# Editing a helical minibinder against ribosomal protein bS6

The target is bS6, a protein of the small ribosomal subunit, here from Candidatus Paceibacterota.

Target sequence: MSLKILPKKEIRAYELTLLLPANLTSDELETARGELRELLKKHQATITEEADWGRKYLAYTIKHTGTRHNEANYLHWIVSTAPKQIAKLEFELHNAPRVIRHLLVVAEPKKNPAPTPTEEKQAV

The starting binder has 67 residues and three helices.

Starting sequence: MEEEERLRRAYFEAFEEMFGPDLKKYPEETRELERAFAELLKTSPPSKISFRSLLKKFIEVLNAKKQ

Modelled complex:
Amino acid sequence: MSLKILPKKEIRAYELTLLLPANLTSDELETARGELRELLKKHQATITEEADWGRKYLAYTIKHTGTRHNEANYLHWIVSTAPKQIAKLEFELHNAPRVIRHLLVVAEPKKNPAPTPTEEKQAV
Amino acid sequence: MEEEERLRRAYFEAFEEMFGPDLKKYPEETRELERAFAELLKTSPPSKISFRSLLKKFIEVLNAKKQ
């Protein structure tokens, strides 16, 4: 059993959903994605999956920076980083001019105890 | 099932964080989100339902209705 309970450098996976303006051109969208990747890299966040759901309707109209949005480009990424970086990421994403909304949630629970624990201690 | 209800609450709160205030003001959207969650539960246990899968299901239904 690896007993590193609450290590200072724990890494967790997060689901990051990003809504970007629907009216971005393909070039503008790619630029925005690049800027967001650099922001994550600056905070030692590793992107393990990137999904682009394309332009979709929003559940409700969202007003952001004086503009009403009924659609957005949806990005859904899985990122791994230390929990202490989350507050910094939240702050930077909140101030990113092209991000209408963002949401960070803890990605799924690593399957707690498999029914057949390994040699390492797991919940039985 | 307590696990199911706990997950439902967490994901509906996450949905409100993303799209805006209080789902109670949007009963049609609330019903669609409930249906999306229920549909996912028919084929997956709560431990395998991610926020991503709920959101994607909801958005698919929403966009089909608006087309």

The site is a β-sheet face and an adjoining loop. The target's strands present Glu15, Thr17, Trp53, Lys56, Tyr57, Tyr74, Arg101 and Leu103, and its loop presents Leu58, Ala59 and Tyr60. The binder meets them mainly with its first and third helices.

All structures and binding effects described here are computed, not measured. Each design is compared with its parent, the best design up to that point, and all edits are to the binder.

## Design 1: Met18Leu + Leu62Ile

Met18, in the first helix, lies against target Thr17 and Leu103 and hydrogen-bonds through the backbone to target Arg101. Leu62, in the third, rests on target Tyr57. Predicted affinity increases greatly, and this design becomes the parent.

Leu18 keeps those contacts and adds target Leu19, while Ile62 only grazes target Tyr57 and Leu58. A branched leucine plausibly fills the hydrophobic patch better than flexible methionine, though neither edit is tested alone.

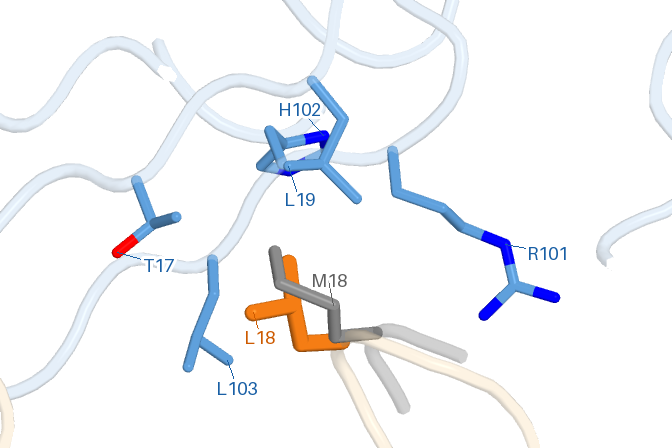
Met18Leu beside target Thr17, Leu19, Arg101 and Leu103, with the old side chain gray, the new one orange and target residues blue. Here and below, any dashes link polar atoms that lie close in one sampled model; some don't hold up in repeat predictions, and the text doesn't count them.

## Design 2: Ile49Ala + Ser50Phe + Leu55Ile

Loop residues Ile49 and Ser50 brush target Glu108, with Ser50 also near target Glu15. Leu55, in the third helix, sits against target Trp53. The combination is computed to be strongly unfavorable.

Ile55 still meets Trp53, but Phe50 finds no lasting partner and the binder shifts. Its Phe15 loses target Ala59, and its Phe19 loses target Leu19 and Leu58. Branching near the backbone at position 55 may fit poorly, or the altered loop may misplace the helix.

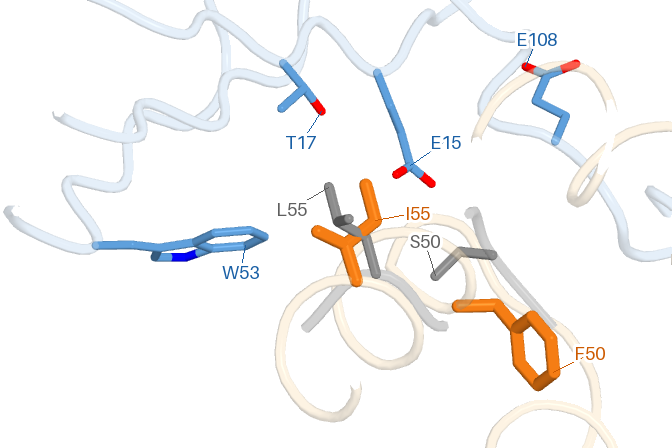
Leu55Ile and Ser50Phe with target Glu15, Thr17, Trp53 and Glu108.

## Design 3: Glu17Arg + Ser50Thr + Ile59Val

Glu17, in the first helix, touches target Leu103, and Ser50 skims target Glu15. Ile59, in the third helix, lies against target Lys56 and Tyr74. The result is expected to be a stronger binder, and all three edits carry forward.

Arg17, Thr50 and Val59 keep these same partners, so contacts do not explain the gain. Arginine may better suit the target's nearby glutamates, although no salt bridge appears.

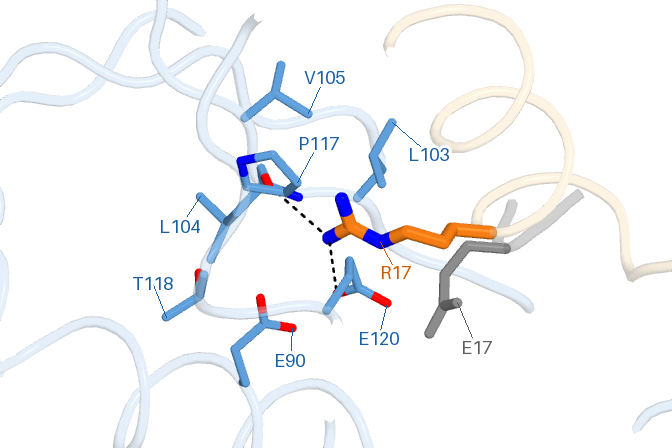
Glu17Arg with target Leu103, Val105, Glu90 and Glu120.

## Design 4: Ala14Leu + Arg52Leu + Lys56Glu

Ala14, in the first helix, grazes target Leu103 and Val105. Arg52, in the third, has a backbone hydrogen bond to target Glu15, a salt bridge to Glu49, and contact with Trp53 and His76. Binder Lys56 also leans on Trp53. Predicted affinity decreases sharply.

Leu14 makes fuller contact, Leu52 keeps only the nonpolar contacts, and Glu56 stays on Trp53. Crowding at position 14 could be responsible, as could replacing a cation beside an aromatic ring with an anion.

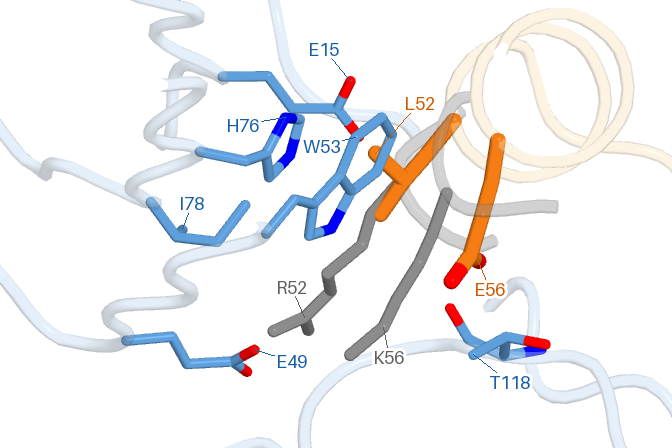
Arg52Leu and Lys56Glu with target Glu15, Glu49, Trp53 and His76.

## Design 5: Leu18Phe + Tyr26Leu + Phe51Ile

Leu18 occupies the patch of target Thr17, Leu19 and Leu103. Tyr26, in the first loop, meets target Tyr60, and Phe51, in the third helix, meets Leu103. This design is expected to be a much weaker binder.

Phe18 spreads to target Arg101 and His102, Leu26 keeps Tyr60, and Ile51 trades Leu103 for target Val105. Binder Phe15 and Phe19 lose contacts, suggesting that moving bulk from position 51 to 18 unsettles their fit.

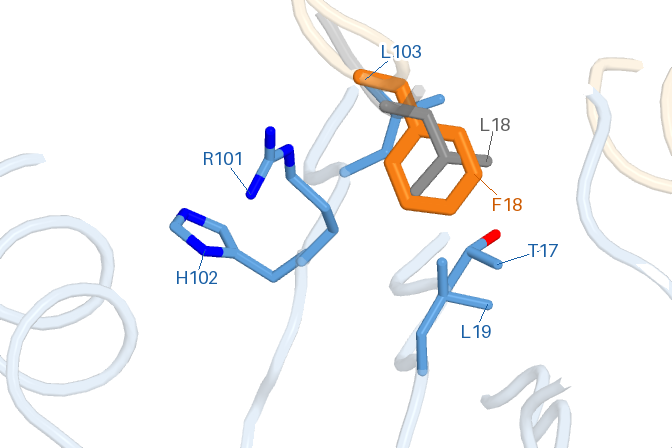
Leu18Phe with target Thr17, Leu19, Arg101, His102 and Leu103.

## Design 6: Phe19Leu + Lys56Ile

Binder Phe19, in the first helix, nestles among target Leu19, Leu58, Ala59, Tyr60 and Tyr74. Binder Lys56 flanks target Trp53. The pair is computed to be highly unfavorable.

The new leucine retains only a backbone hydrogen bond to Tyr60, whereas Ile56 still reaches Trp53. The likeliest cause is a pocket left underfilled without the ring, though losing the lysine may contribute.

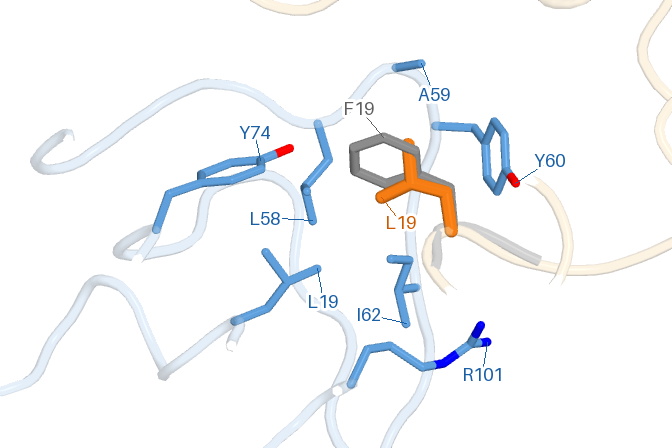
Phe19Leu with target Leu19, Leu58, Ala59, Tyr60 and Tyr74.

## Design 7: Tyr26Met + Arg52Gly

Tyr26 rests on target Tyr60, while Arg52 spans target Glu15, Glu49, Trp53 and His76. Predicted affinity is essentially unchanged, and the parent stays.

Met26 keeps Tyr60, and Gly52 keeps just the backbone bond to Glu15. Binder Phe51 adds its own backbone bond there, while binder Phe19 loses some packing. The arginine side chain, salt bridge included, appears dispensable.

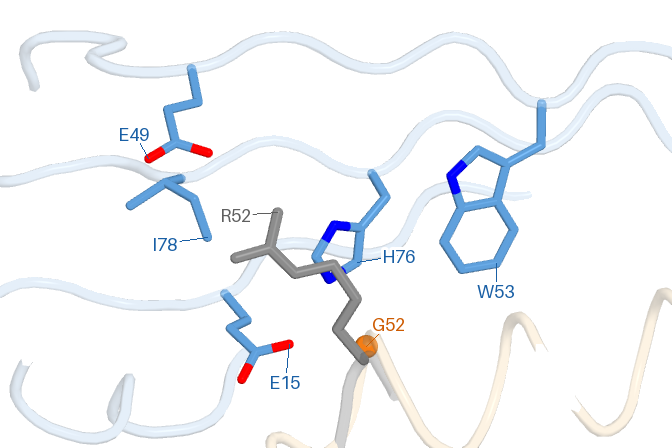
Arg52Gly with target Glu15, Glu49, Trp53 and His76.

## Design 8: Leu23Tyr + Phe51Lys

Leu23, in the first loop, touches target Tyr60, and Phe51 covers target Leu103. Predicted affinity decreases steeply.

Tyr23 holds Tyr60 and adds a backbone hydrogen bond, but Lys51 leaves Leu103 for target Val105, as isoleucine did. A charged chain is probably a poor substitute for a ring on this hydrophobic surface, although the loop edit may also cost something.

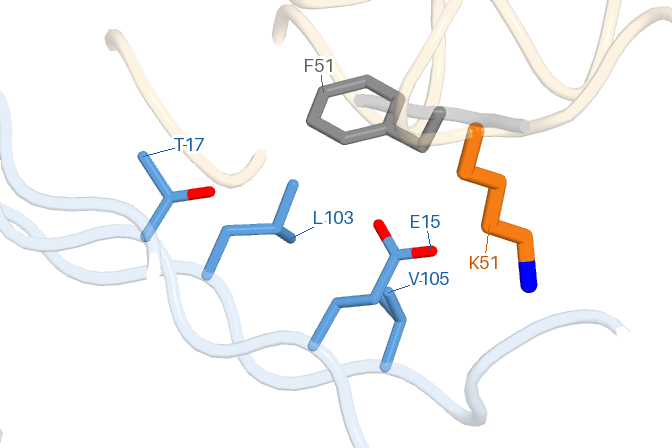
Phe51Lys with target Glu15, Thr17, Leu103 and Val105.

## Design 9: Arg17Asn + Tyr26Gln + Ile62Tyr

Arg17 lies along target Leu103, Tyr26 against target Tyr60, and binder Ile62 against target Tyr57. A far weaker binder is expected.

Asn17 only skims Leu103 and target Arg101, while Gln26 keeps Tyr60. Tyr62 adds packing and a hydrogen bond to the backbone of target Ala59, which binder Phe15 no longer reaches. Asparagine may be too short, or the tyrosine may displace useful packing.

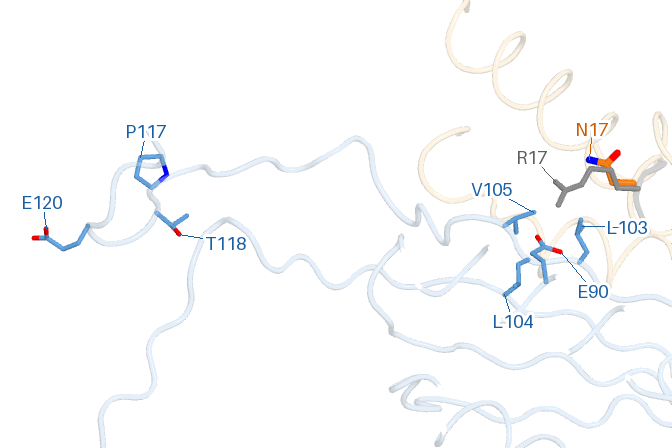
Arg17Asn with target Leu103, Val105, Glu90 and Glu120.

## Design 10: Lys48Glu + Arg52Gly

Lys48, in the second loop, has no regular target partner. Arg52 reaches target Glu15, Glu49, Trp53 and His76. The edits are computed to be about neutral and are not kept.

Glu48 stays clear of the target, and Gly52 again preserves the bond to Glu15. This strengthens the inference that the backbone does the useful work at position 52.

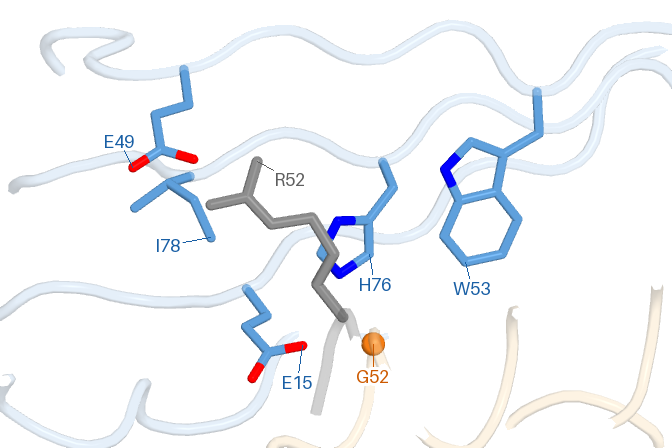
Arg52Gly near target Glu15, Glu49, Trp53 and His76.

## Design 11: Phe51Trp + Val59Ile

Phe51 contacts target Leu103, and Val59 contacts target Lys56 and Tyr74. Predicted affinity holds about level, leaving the parent in place.

Trp51 retains Leu103, extends to target Glu15 and Val105, and hydrogen-bonds to target Thr17. Ile59 keeps valine's partners. Either aromatic seems adequate at 51, and either branched residue at 59.

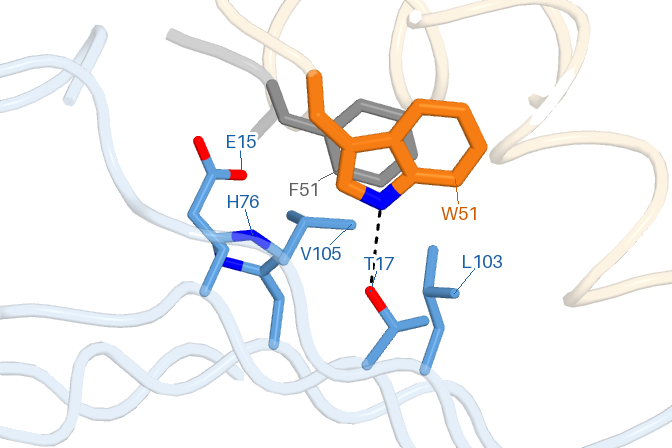
Phe51Trp with target Glu15, Thr17, Leu103 and Val105.

## Design 12: Glu3Lys + Arg6Lys + Phe58Trp

Early in the first helix, Glu3 is free of the target and Arg6 brushes target Ala114. Phe58, in the third helix, sits against target Ala59. Together the edits are computed to be unfavorable.

Neither lysine engages the target. Trp58 keeps Ala59, but binder Phe15 and Phe19 both lose it, so the larger ring may crowd its neighbors off the target loop.

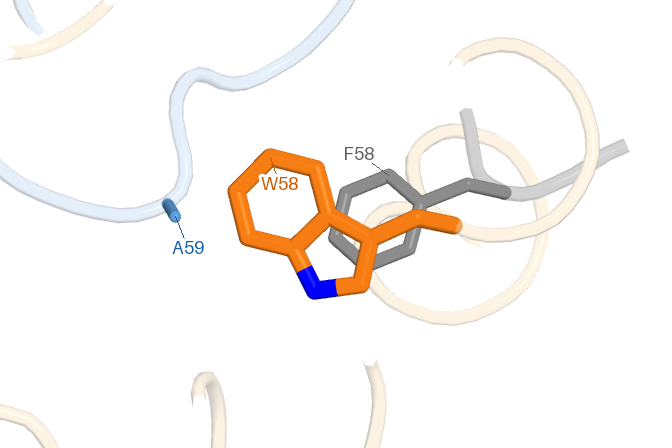
Phe58Trp with target Ala59.

## Design 13: Ala10Ser + Leu55Arg + Ile62Pro

Ala10, in the first helix, touches target Pro115. Leu55 meets target Trp53, and binder Ile62 meets target Tyr57. Predicted affinity decreases drastically.

The complex cannot be modelled reliably, so the new contacts are unknown. Proline may break the third helix, and arginine may put a charge where nonpolar packing is needed.

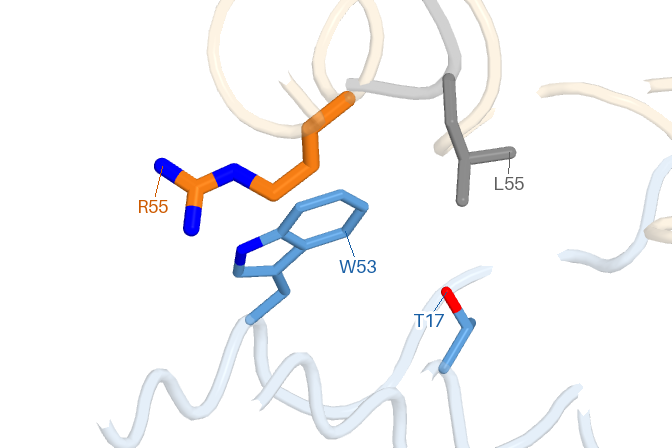
Leu55Arg, laid onto the parent's pose, with target Thr17 and Trp53.

## Design 14: Ala14Met + Leu23Lys + Asn63Arg

Ala14 sits lightly by target Leu103 and Val105, and Leu23 touches target Tyr60. Asn63, in the third helix, contacts target Lys56 and Tyr57 and hydrogen-bonds to the latter's backbone. This design is expected to be a much weaker binder.

Its placement is too uncertain to assign contacts. Arginine could forfeit the hydrogen bond and repel target Lys56, but bulk at 14 or charge at 23 might matter as much.

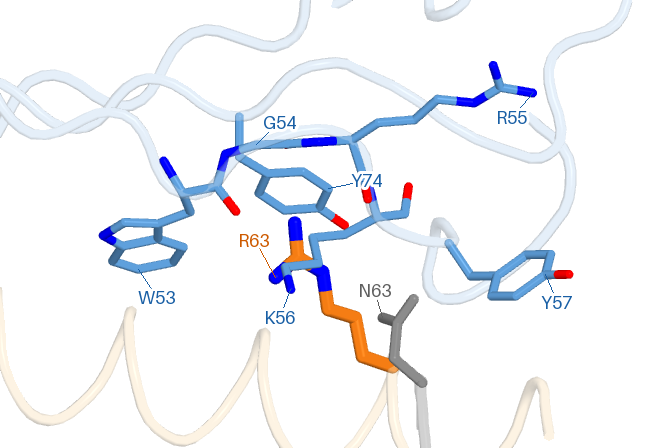
Asn63Arg, laid onto the parent's pose, with target Arg55, Lys56, Tyr57 and Tyr74.

## Design 15: Glu3Asp + Tyr11Leu

Glu3 and Tyr11, both in the first helix, make no sustained contact with the target. Predicted affinity hardly moves, and the parent is retained.

Asp3 and Leu11 also stay off the interface, which probably explains the tolerance.

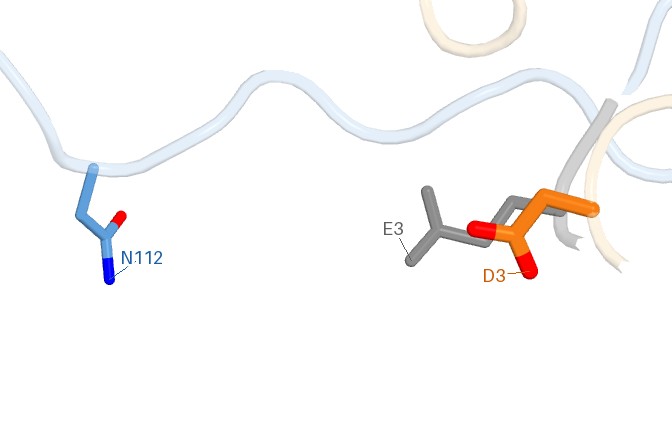
Glu3Asp with target Asn112.

## Design 16: Leu55Val + Phe58Trp

Leu55 abuts target Trp53, and Phe58 abuts target Ala59. The pair is computed to be very unfavorable.

Both replacements keep those partners. The loss exceeds that of design 12, which also has Trp58, pointing tentatively to Val55. Like isoleucine, valine branches near the backbone and may suit this helical position less well than leucine.

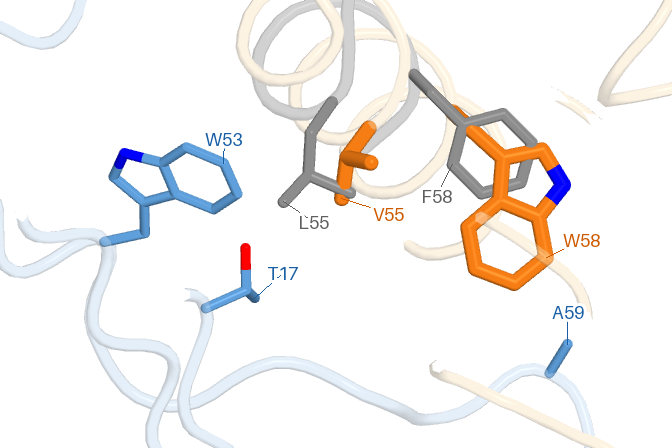
Leu55Val and Phe58Trp with target Thr17, Trp53 and Ala59.

## Design 17: Met1Gln + Glu34Arg + Arg52Gly

Met1, at the chain's start, and Glu34, in the second helix, lie away from the target. Arg52 engages target Glu15, Glu49, Trp53 and His76. Predicted affinity increases, and all three edits are kept.

Gly52 retains the backbone bond to Glu15, while Gln1 and Arg34 gain no partners, leaving the improvement unexplained by contacts. Since both earlier Gly52 designs are neutral, the distant edits may act through overall charge or the binder's fold.

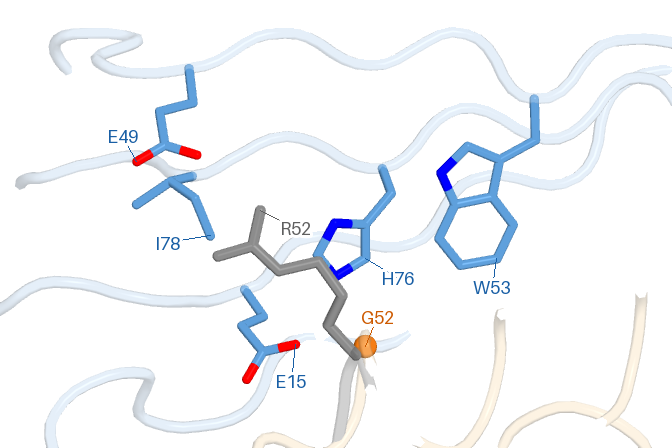
Arg52Gly alongside target Glu15, Glu49, Trp53 and His76.

## The final design

Design 17 is the best overall, with a confidently modelled interface and predicted affinity far above the start. It carries Met1Gln + Glu17Arg + Met18Leu + Glu34Arg + Ser50Thr + Arg52Gly + Ile59Val + Leu62Ile.

Final sequence: QEEEERLRRAYFEAFERLFGPDLKKYPEETRELRRAFAELLKTSPPSKITFGSLLKKFVEVINAKKQ

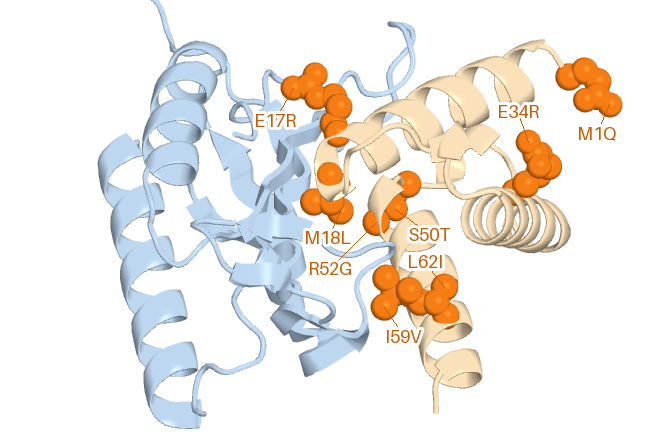
The final complex, with the target pale blue, the binder pale orange and side chains that differ from the start as orange spheres.

## What the target wants

The predictions favor closely sized hydrophobic side chains, though grouped edits make each assignment an inference. In the binder's first helix, they favor leucine at 18 for target Thr17, Leu19 and Leu103, phenylalanine at 19 for the pocket between target Tyr60 and Tyr74, and a long side chain such as arginine at 17. Binder Phe15, Leu23 and Tyr26 cover the target's Ala59 and Tyr60.

In the third helix, they favor an aromatic at 51 over target Leu103, leucine at 55 and lysine at 56 beside target Trp53, and phenylalanine at 58 against target Ala59. Valine or isoleucine at 59 fits target Lys56 and Tyr74, while binder Ile62 and Asn63 hold target Tyr57. Position 52 can be glycine, keeping its backbone bond to target Glu15.

The predictions disfavor designs that enlarge binder positions 14 or 58, put an aromatic at 18 or 62, remove the ring at 19 or 51, replace Leu55, or put proline in the third helix. Added contacts and salt bridges are poor guides here, and preserving the fit against the target's loop and sheet appears to matter more.